# A helical minibinder against a Comamonadaceae response regulatory domain

## The covered surface

The binder covers a mostly helical surface on a response regulatory domain-containing protein from Comamonadaceae, where hydrophobic side chains lie among polar and charged ones. The binder itself has 77 residues and three helices. All structures and binding outcomes here come from a structure prediction model, and none is measured in an assay.

Target sequence: MALITFLVEDNKTIREHLIPTLEDMTDAHVIGTAETEQAAVHWLQSHDGHWDLAIIDLFLKEGSGLGVLNGCRNRQPHQRVVVLTNYATEEMRAQSFALGADAVFDKSTELDGLLDFCQRN

Starting binder sequence: HIESQEEAIRRHEREKKRDQKEFRELYKERMKELAESIKKFKEVMKKIRNGGKGNPKARKEAREVLQKIFLLAELVL

Here is the predicted structure of the unmutated complex.
Amino acid sequence: MALITFLVEDNKTIREHLIPTLEDMTDAHVIGTAETEQAAVHWLQSHDGHWDLAIIDLFLKEGSGLGVLNGCRNRQPHQRVVVLTNYATEEMRAQSFALGADAVFDKSTELDGLLDFCQRN
Amino acid sequence: HIESQEEAIRRHEREKKRDQKEFRELYKERMKELAESIKKFKEVMKKIRNGGKGNPKARKEAREVLQKIFLLAELVL
Repeated sequence: MALITFLVEDNKTIREHLIPTLEDMTDAHVIGTAETEQAAVHWLQSHDGHWDLAIIDLFLKEGSGLGVLNGCRNRQPHQRVVVLTNYATEEMRAQSFALGADAVFDKSTELDGLLDFCQRN
Repeated sequence: HIESQEEAIRRHEREKKRDQKEFRELYKERMKELAESIKKFKEVMKKIRNGGKGNPKARKEAREVLQKIFLLAELVL
């Protein structure tokens, strides 16, 4: 069955190519997107229990992906939150895990890890 | 020989103009590479949709092209 997925990414080119890749190569089904921290936190909290996976970029033009992580720390056990970013430094990874991220992936080097994470086994 | 303040200012302005030209040229090349990568992405995804899900070569190609698109899209903002 599909992983009901929400994507927080403000780069249109990235969204346009990431979404087909996820849907064609993994079990993920992207039902919505947000480009800002505020919109992302609002959506994720308003749909608590109704999404399986959130994929979050840490650097957003408005707000921060760390703020999104913090805003969805309290979630159902089946809901997973992962970071996908070009700025996956050791410090950013540590901060993300401290805020409840289940995994962190670098866009440039760890896409395989994200795709593997998006499989139902 | 000690560089005068006026010579330092002129050197700085030449370096600034050269840097701006280099950025514009690099940006143009990155945009061309992005367009080429998007075209290849479309070709590879057709292979995936046409029964290439179990094809390791097509999956590797898709991953590599997508990672290149991600990098270029962030650089050309």

At the start, binder helix 2 lies along the target's His17, Asp24 and Met25. Helix 3 covers the same target helix, including Ile14, Leu18 and Thr21, and reaches the stretch from Lys107 to Asp112. Each step makes one or two swaps in the incumbent, the best binder so far, and is ranked against it.

## Around the target's His17 and Lys107

Step 1 swaps isoleucine 38 to arginine, and predicted binding stays about the same. On helix 2, the arginine still rests against target His17 and adds a hydrogen bond to Thr13. Its long aliphatic stem probably stands in for the isoleucine, while an exposed hydrogen bond competes with water and may add little. The starting design remains the incumbent.

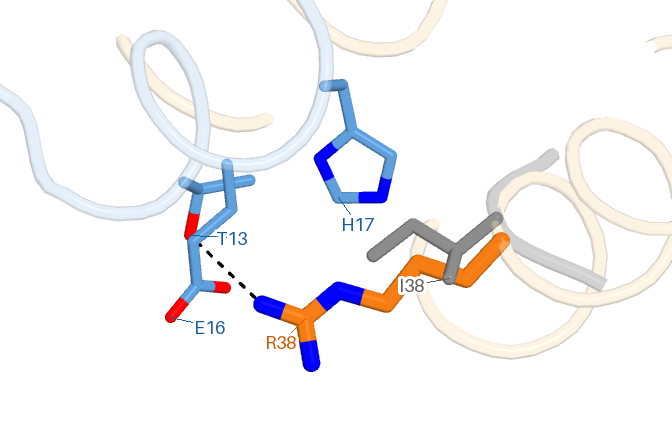
Isoleucine 38 to arginine, with the old side chain gray, the new one orange, and target Thr13, Glu16 and His17 blue. Dashes in these pictures mark polar contacts in a single prediction; the text follows the consensus of the predictions, so the two can differ.

In step 2, phenylalanine 70 to tyrosine brings a large predicted loss. The phenylalanine, on helix 3, nestles against target Ile14, Leu18 and Lys107, whereas the variant cannot be placed on the target with confidence. The only addition is a hydroxyl, so this largely nonpolar site probably lacks either room or a hydrogen-bonding partner for it. The binder keeps Phe70.

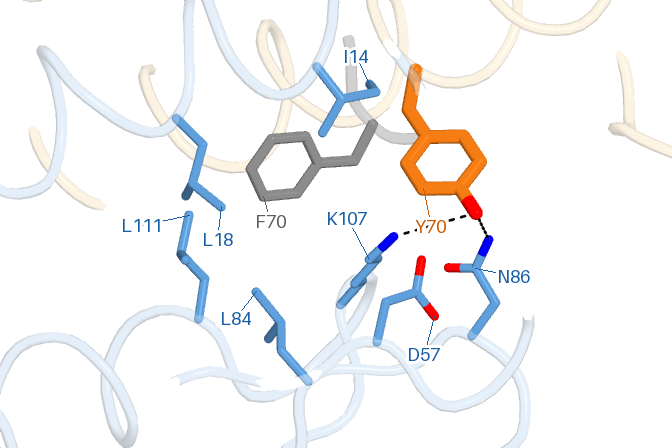
Phenylalanine 70 to tyrosine, among target residues including Ile14, Leu18 and Lys107.

Step 3 combines glutamine 5 to proline with glutamate 74 to tryptophan and is predicted to stabilize the complex. Binder Glu74, on helix 3, forms a salt bridge with target Lys107 but sits near the acidic Glu9 and Asp57. Tryptophan removes that charge and leans on target Phe59 and Asn86. On helix 1, where glutamine has no lasting contact, proline meets target Phe59, Ser64, Leu66 and Met92, and neighboring binder residues join the interface. Less repulsion and more buried surface plausibly outweigh the lost salt bridge and a lost hydrogen bond to target Asn11. Neither swap can be credited alone, and both enter the incumbent.

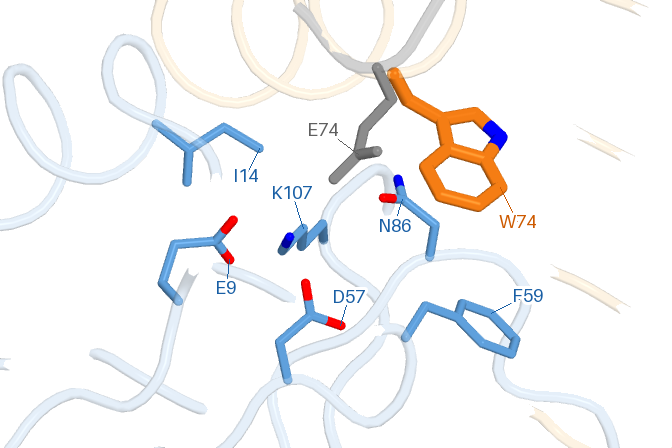
Glutamate 74 to tryptophan, with target residues including Glu9, Asp57, Phe59 and Asn86.

## Along binder helix 3

Step 4 swaps glutamate 13 to tryptophan and tryptophan 74 to threonine, and predicted binding is far weaker. Binder position 13, on helix 1, goes from grazing target Lys61 to having no settled partner. Threonine hydrogen-bonds to target Asn86 but leaves Phe59, as does binder Pro5. Losing the large ring at 74 is a likely cause, though the swaps are not separated. Neither is kept.

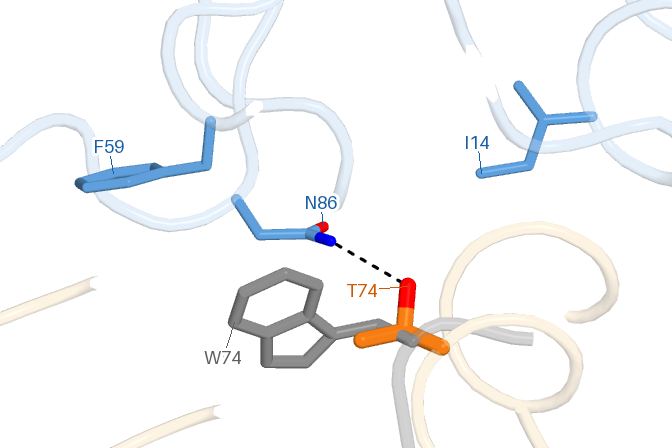
Tryptophan 74 to threonine, beside target Ile14, Phe59 and Asn86.

Tryptophan 74 to tyrosine, alone in step 5, is predicted to destabilize the complex greatly. Tyrosine trades the packing against target Phe59 and Asn86 for a hydrogen bond to Tyr87, and helix 1 loses contacts with target Phe59, Leu66 and Glu91. An aromatic ring as such seems insufficient: the broader indole may help seat helix 1 as well. Trp74 stays in the binder.

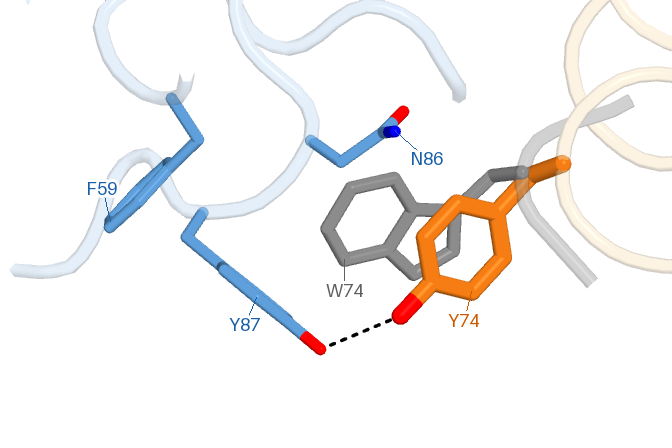
Tryptophan 74 to tyrosine, beside target Phe59, Asn86 and Tyr87.

Step 6 pairs arginine 59 to glycine with leucine 66 to histidine, and the predicted effect is strongly negative. Binder Arg59 hydrogen-bonds to the backbone of target Met25, while binder Leu66 sits among target His17, Leu18, Thr21 and Leu111. The variant has no reliable modelled placement and is dropped. Glycine may loosen helix 3, histidine may bury polar atoms in a greasy site, or both.

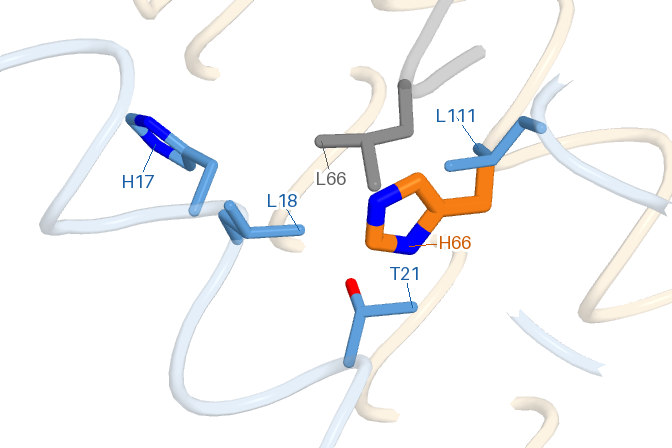
Leucine 66 to histidine, laid onto the earlier design's pose near target His17, Leu18, Thr21 and Leu111.

## Binder helix 1 and the target's Phe59 loop

Step 7 swaps isoleucine 9 to arginine, for a predicted gain. The isoleucine only brushes target Phe59 and Leu60. Arginine lies along both and along Lys61, hydrogen-bonds to the Phe59 backbone and forms a salt bridge with target Asp10. Its reach and charged tip appear to suit this loop despite the like charge of target Lys61. The swap is carried forward.

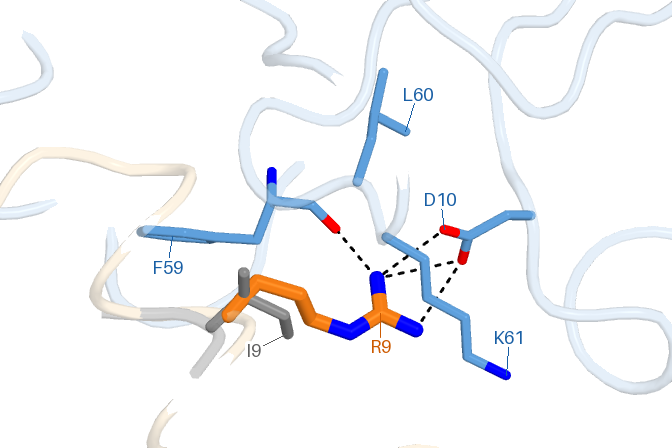
Isoleucine 9 to arginine, with target Asp10, Phe59, Leu60 and Lys61.

With proline 5 to glutamate and phenylalanine 70 to leucine in step 8, predicted binding is weaker. Glutamate remains against the target's Phe59 loop and hydrogen-bonds to Ser64, but binder Arg9 loses its salt bridge and backbone hydrogen bond. The smaller leucine keeps target Ile14 and Lys107 while giving up Leu18 and Leu111. Either disturbance could account for the result, and the incumbent stands.

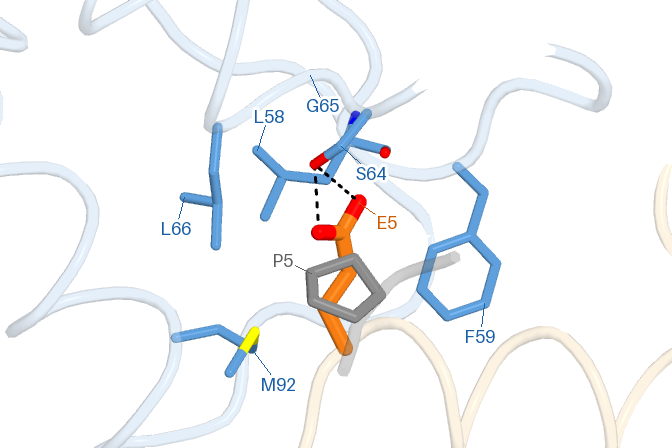
Proline 5 to glutamate, among target residues including Phe59, Ser64, Leu66 and Met92.

Step 9 joins proline 5 to glutamate with alanine 8 to leucine, giving a large predicted loss. Both original residues touch target Phe59, but neither replacement holds a steady contact, and binder Arg9 loses its polar links. Leucine may be too bulky for the space alanine occupies, displacing helix 1, although the glutamate may share responsibility. Both swaps are discarded.

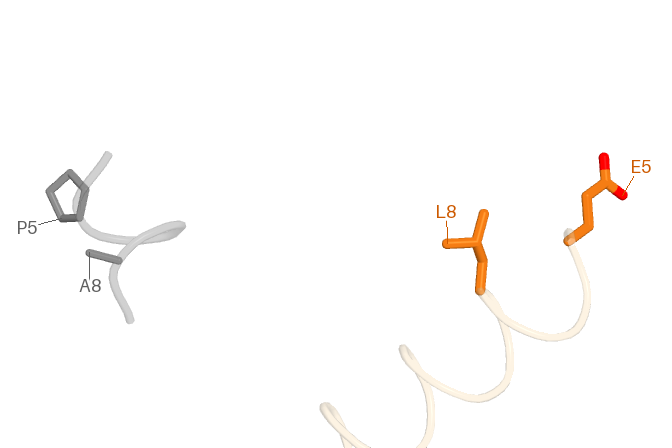
Proline 5 to glutamate and alanine 8 to leucine, with the old binder laid onto the new pose.

## The target's Asp112, Phe59 and Asp24 regions

In step 10, phenylalanine 41 to leucine and arginine 63 to glutamate are predicted to destabilize the complex severely. Leucine preserves helix 2's contact with target His17. On helix 3, glutamate loses target Leu111 and puts a negative charge beside Asp112, so repulsion is a reasonable but unisolated explanation. Farther away, binder Pro5 slips off target Phe59 and Leu66. The incumbent is unchanged.

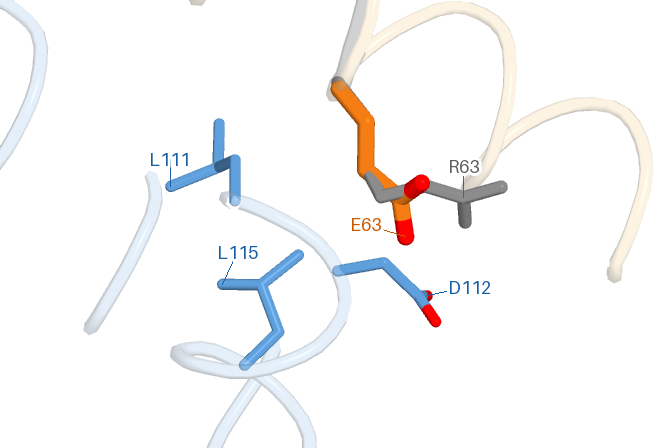
Arginine 63 to glutamate, near target Leu111, Asp112 and Leu115.

Step 11, proline 5 to leucine, has a roughly neutral predicted effect. Leucine retains the proline's partners and adds target Leu58, Tyr87 and Met92, yet binder Arg9 loses its salt bridge to target Asp10 and its hydrogen bond to the Phe59 backbone. The extra packing and the lost polar contacts may cancel. Proline stays.

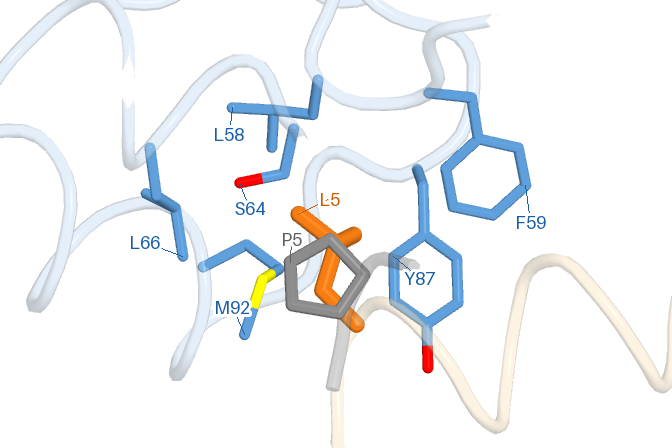
Proline 5 to leucine, among target residues including Leu58, Phe59, Tyr87 and Met92.

Step 12 swaps phenylalanine 41 to tyrosine and arginine 49 to glutamate, and predicted binding is much weaker. The tyrosine stays against target His17 and adds hydrogen bonds to its backbone and to Thr21. Farther along helix 2, glutamate replaces a salt bridge to target Asp24 with a like-charge pairing, and helix 1 also sheds contacts. The charge reversal is the more obvious suspect, but the tyrosine is not cleared. Neither is kept.

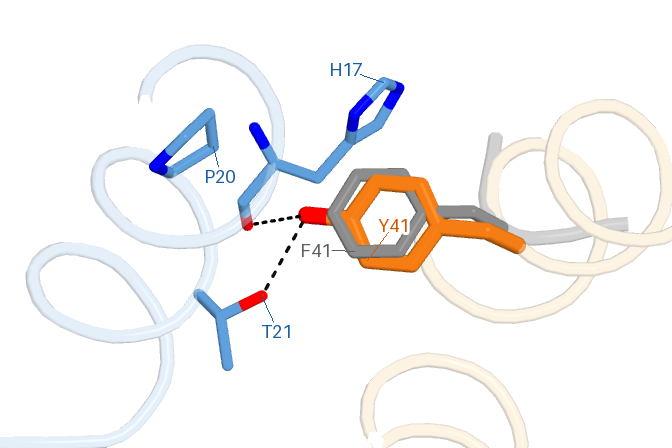
Phenylalanine 41 to tyrosine, beside target His17, Pro20 and Thr21.

Arginine 9 to threonine and isoleucine 48 to valine, in step 13, have a strongly negative predicted effect. Valine on helix 2 settles against target Met25, which the isoleucine only skims. Threonine keeps none of the arginine's contacts with target Asp10 or the Phe59 loop, probably because it is too short. That reading agrees with step 7, though the valine's share is unknown. The incumbent holds.

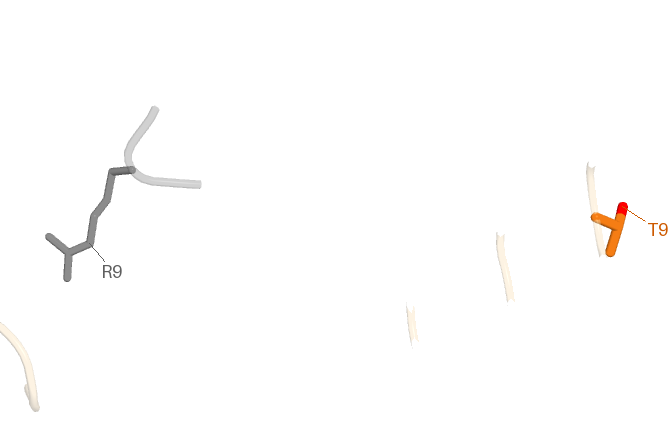
Arginine 9 to threonine, with the old binder laid onto the new pose.

## Between the target's Thr21 and Leu111

Step 14 swaps arginine 24 to proline and leucine 66 to alanine, and predicted binding is stronger. Binder position 24, in helix 2, has no steady target contact before or after. Alanine just grazes target Thr21 and Leu111, where leucine presses on both and on His17 and Leu18. Meanwhile binder Phe41 gains target Pro20, binder Phe70 gains His17, and binder Leu71 gains Tyr87. The smaller side chain may let the helices settle differently, or proline may reshape helix 2; the contacts do not decide this. Both swaps join the incumbent.

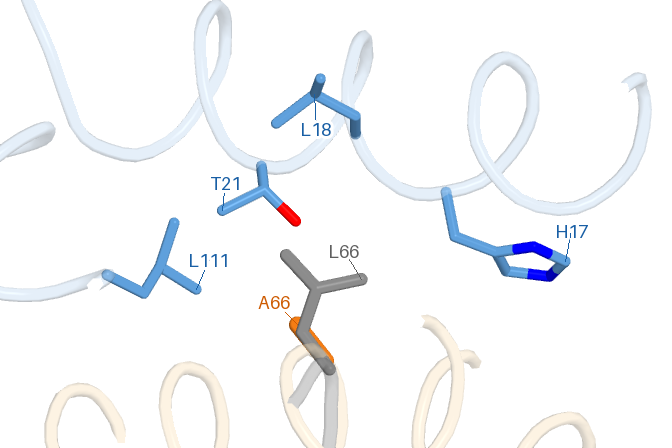
Leucine 66 to alanine, with target His17, Leu18, Thr21 and Leu111.

In step 15, arginine 49 to lysine with arginine 63 to tyrosine leaves predicted binding essentially unchanged. Lysine touches target Asp24 without the salt bridge, while tyrosine keeps target Asp112 and Leu115 and adds Leu111. Binder Arg59 trades its hydrogen bond to target Met25 for links to Asp112 and Asp116. Neither replaced arginine seems indispensable, although gains could be masking losses. The incumbent is retained.

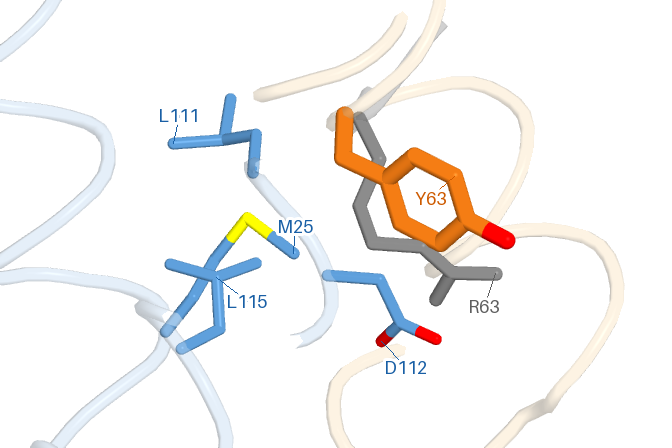
Arginine 63 to tyrosine, near target Met25, Leu111, Asp112 and Leu115.

## Beside the target's Asp10

Step 16 combines arginine 9 to lysine with arginine 59 to tryptophan, for a predicted loss. Lysine preserves the salt bridge to target Asp10, but its backbone hydrogen bond goes to Leu60 instead of Phe59, and it leaves Lys61. Tryptophan rests on target Asp24 and Met25 without the arginine's hydrogen bond. Charge alone may not suffice at binder position 9, or the cost may lie at 59. Neither swap is adopted.

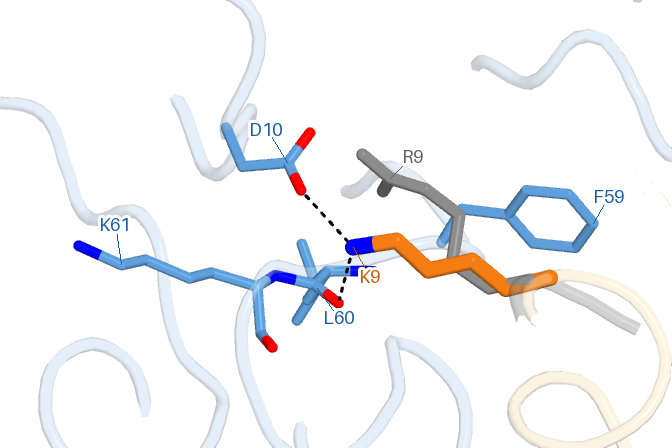
Arginine 9 to lysine, with target Asp10, Phe59, Leu60 and Lys61.

Step 17 swaps glutamate 6 to aspartate and arginine 9 to histidine, and the predicted effect is negative. Aspartate scarcely reaches target Gly63 and Ser64, which the glutamate lies against. Histidine touches target Phe59 and Lys61 but makes neither the Asp10 salt bridge nor the backbone hydrogen bond. Both replacements are shorter, suggesting that reach matters on helix 1, and both are set aside.

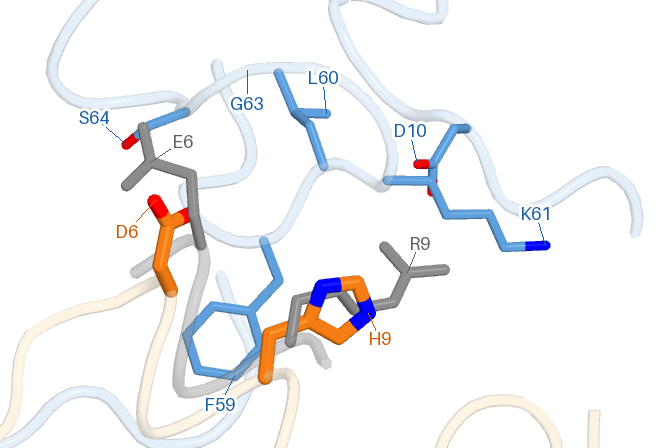
Arginine 9 to histidine and glutamate 6 to aspartate, with target residues including Asp10, Phe59, Gly63 and Ser64.

## The face of binder helix 3

Isoleucine 69 to serine and tryptophan 74 to threonine, in step 18, are predicted to destabilize the complex greatly. The incumbent's isoleucine covers target His17, and its tryptophan covers Phe59 and Asn86. With small polar residues at both sites, no trustworthy bound arrangement emerges. Lost hydrophobic surface is the likely reason, consistent with step 4, and the variant is dropped.

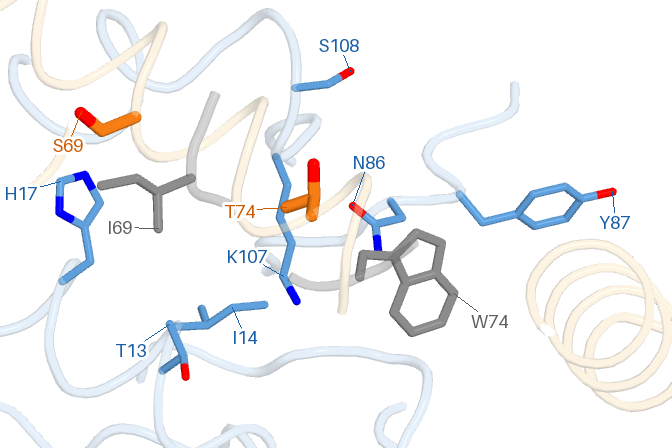
Tryptophan 74 to threonine and isoleucine 69 to serine, among target residues including Ile14, His17 and Asn86.

Step 19 swaps tyrosine 27 to phenylalanine and arginine 63 to isoleucine, with little predicted change. Binder position 27, on helix 2, makes no lasting target contact in either form. Isoleucine lies against target Leu111, Asp112 and Leu115, as tyrosine does in step 15, which suggests that packing can serve here without a positive charge. The incumbent stays.

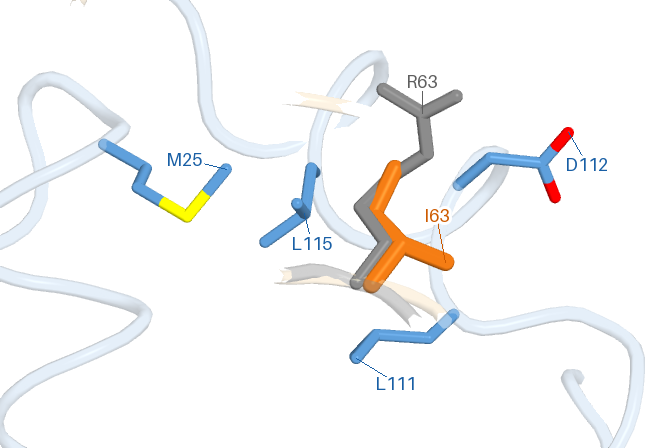
Arginine 63 to isoleucine, near target Met25, Leu111, Asp112 and Leu115.

## The whole interface

The best design overall is the incumbent from step 14, with far stronger predicted binding than the start and a confidently modelled interface. It carries glutamine 5 to proline, isoleucine 9 to arginine, arginine 24 to proline, leucine 66 to alanine and glutamate 74 to tryptophan.

Final binder sequence: HIESPEEARRRHEREKKRDQKEFPELYKERMKELAESIKKFKEVMKKIRNGGKGNPKARKEAREVAQKIFLLAWLVL

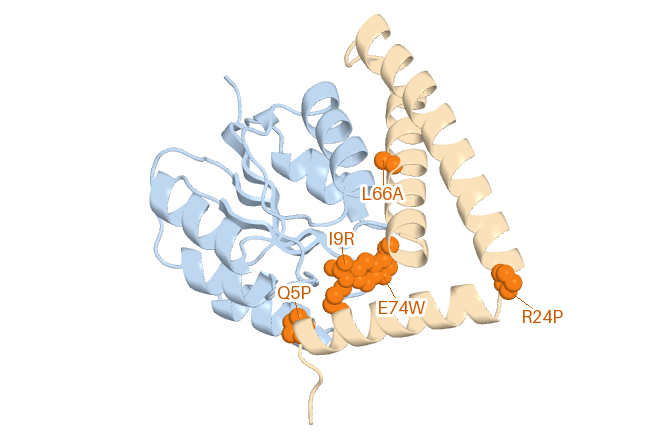
The whole final complex, with the target pale blue, the binder pale orange, and side chains that differ from the start as orange spheres.

## What this surface wants from a binder

The predictions favor a binder that covers both the target's His17 helix and its Phe59 loop. Single swaps give the clearest preferences: phenylalanine at binder position 70 against target Ile14 and Leu18, tryptophan at 74 against Phe59 and Asn86, and arginine at 9 reaching Asp10 and the loop backbone. Proline and leucine fare alike at binder position 5, as do isoleucine and arginine at 38.

Paired swaps give softer guidance. The predictions favor a small residue at binder position 8, a hydrophobic one at 69, and alanine at 66 together with proline at 24. Position 63 appears to accept arginine, tyrosine or isoleucine.

They disfavor tyrosine at binder positions 70 and 74 and, less certainly, short side chains at 9, threonine at 74, histidine at 66 together with glycine at 59, and glutamate at 5. Glutamate also looks best avoided at 49 and 63, which face the target's acidic Asp24 and Asp112.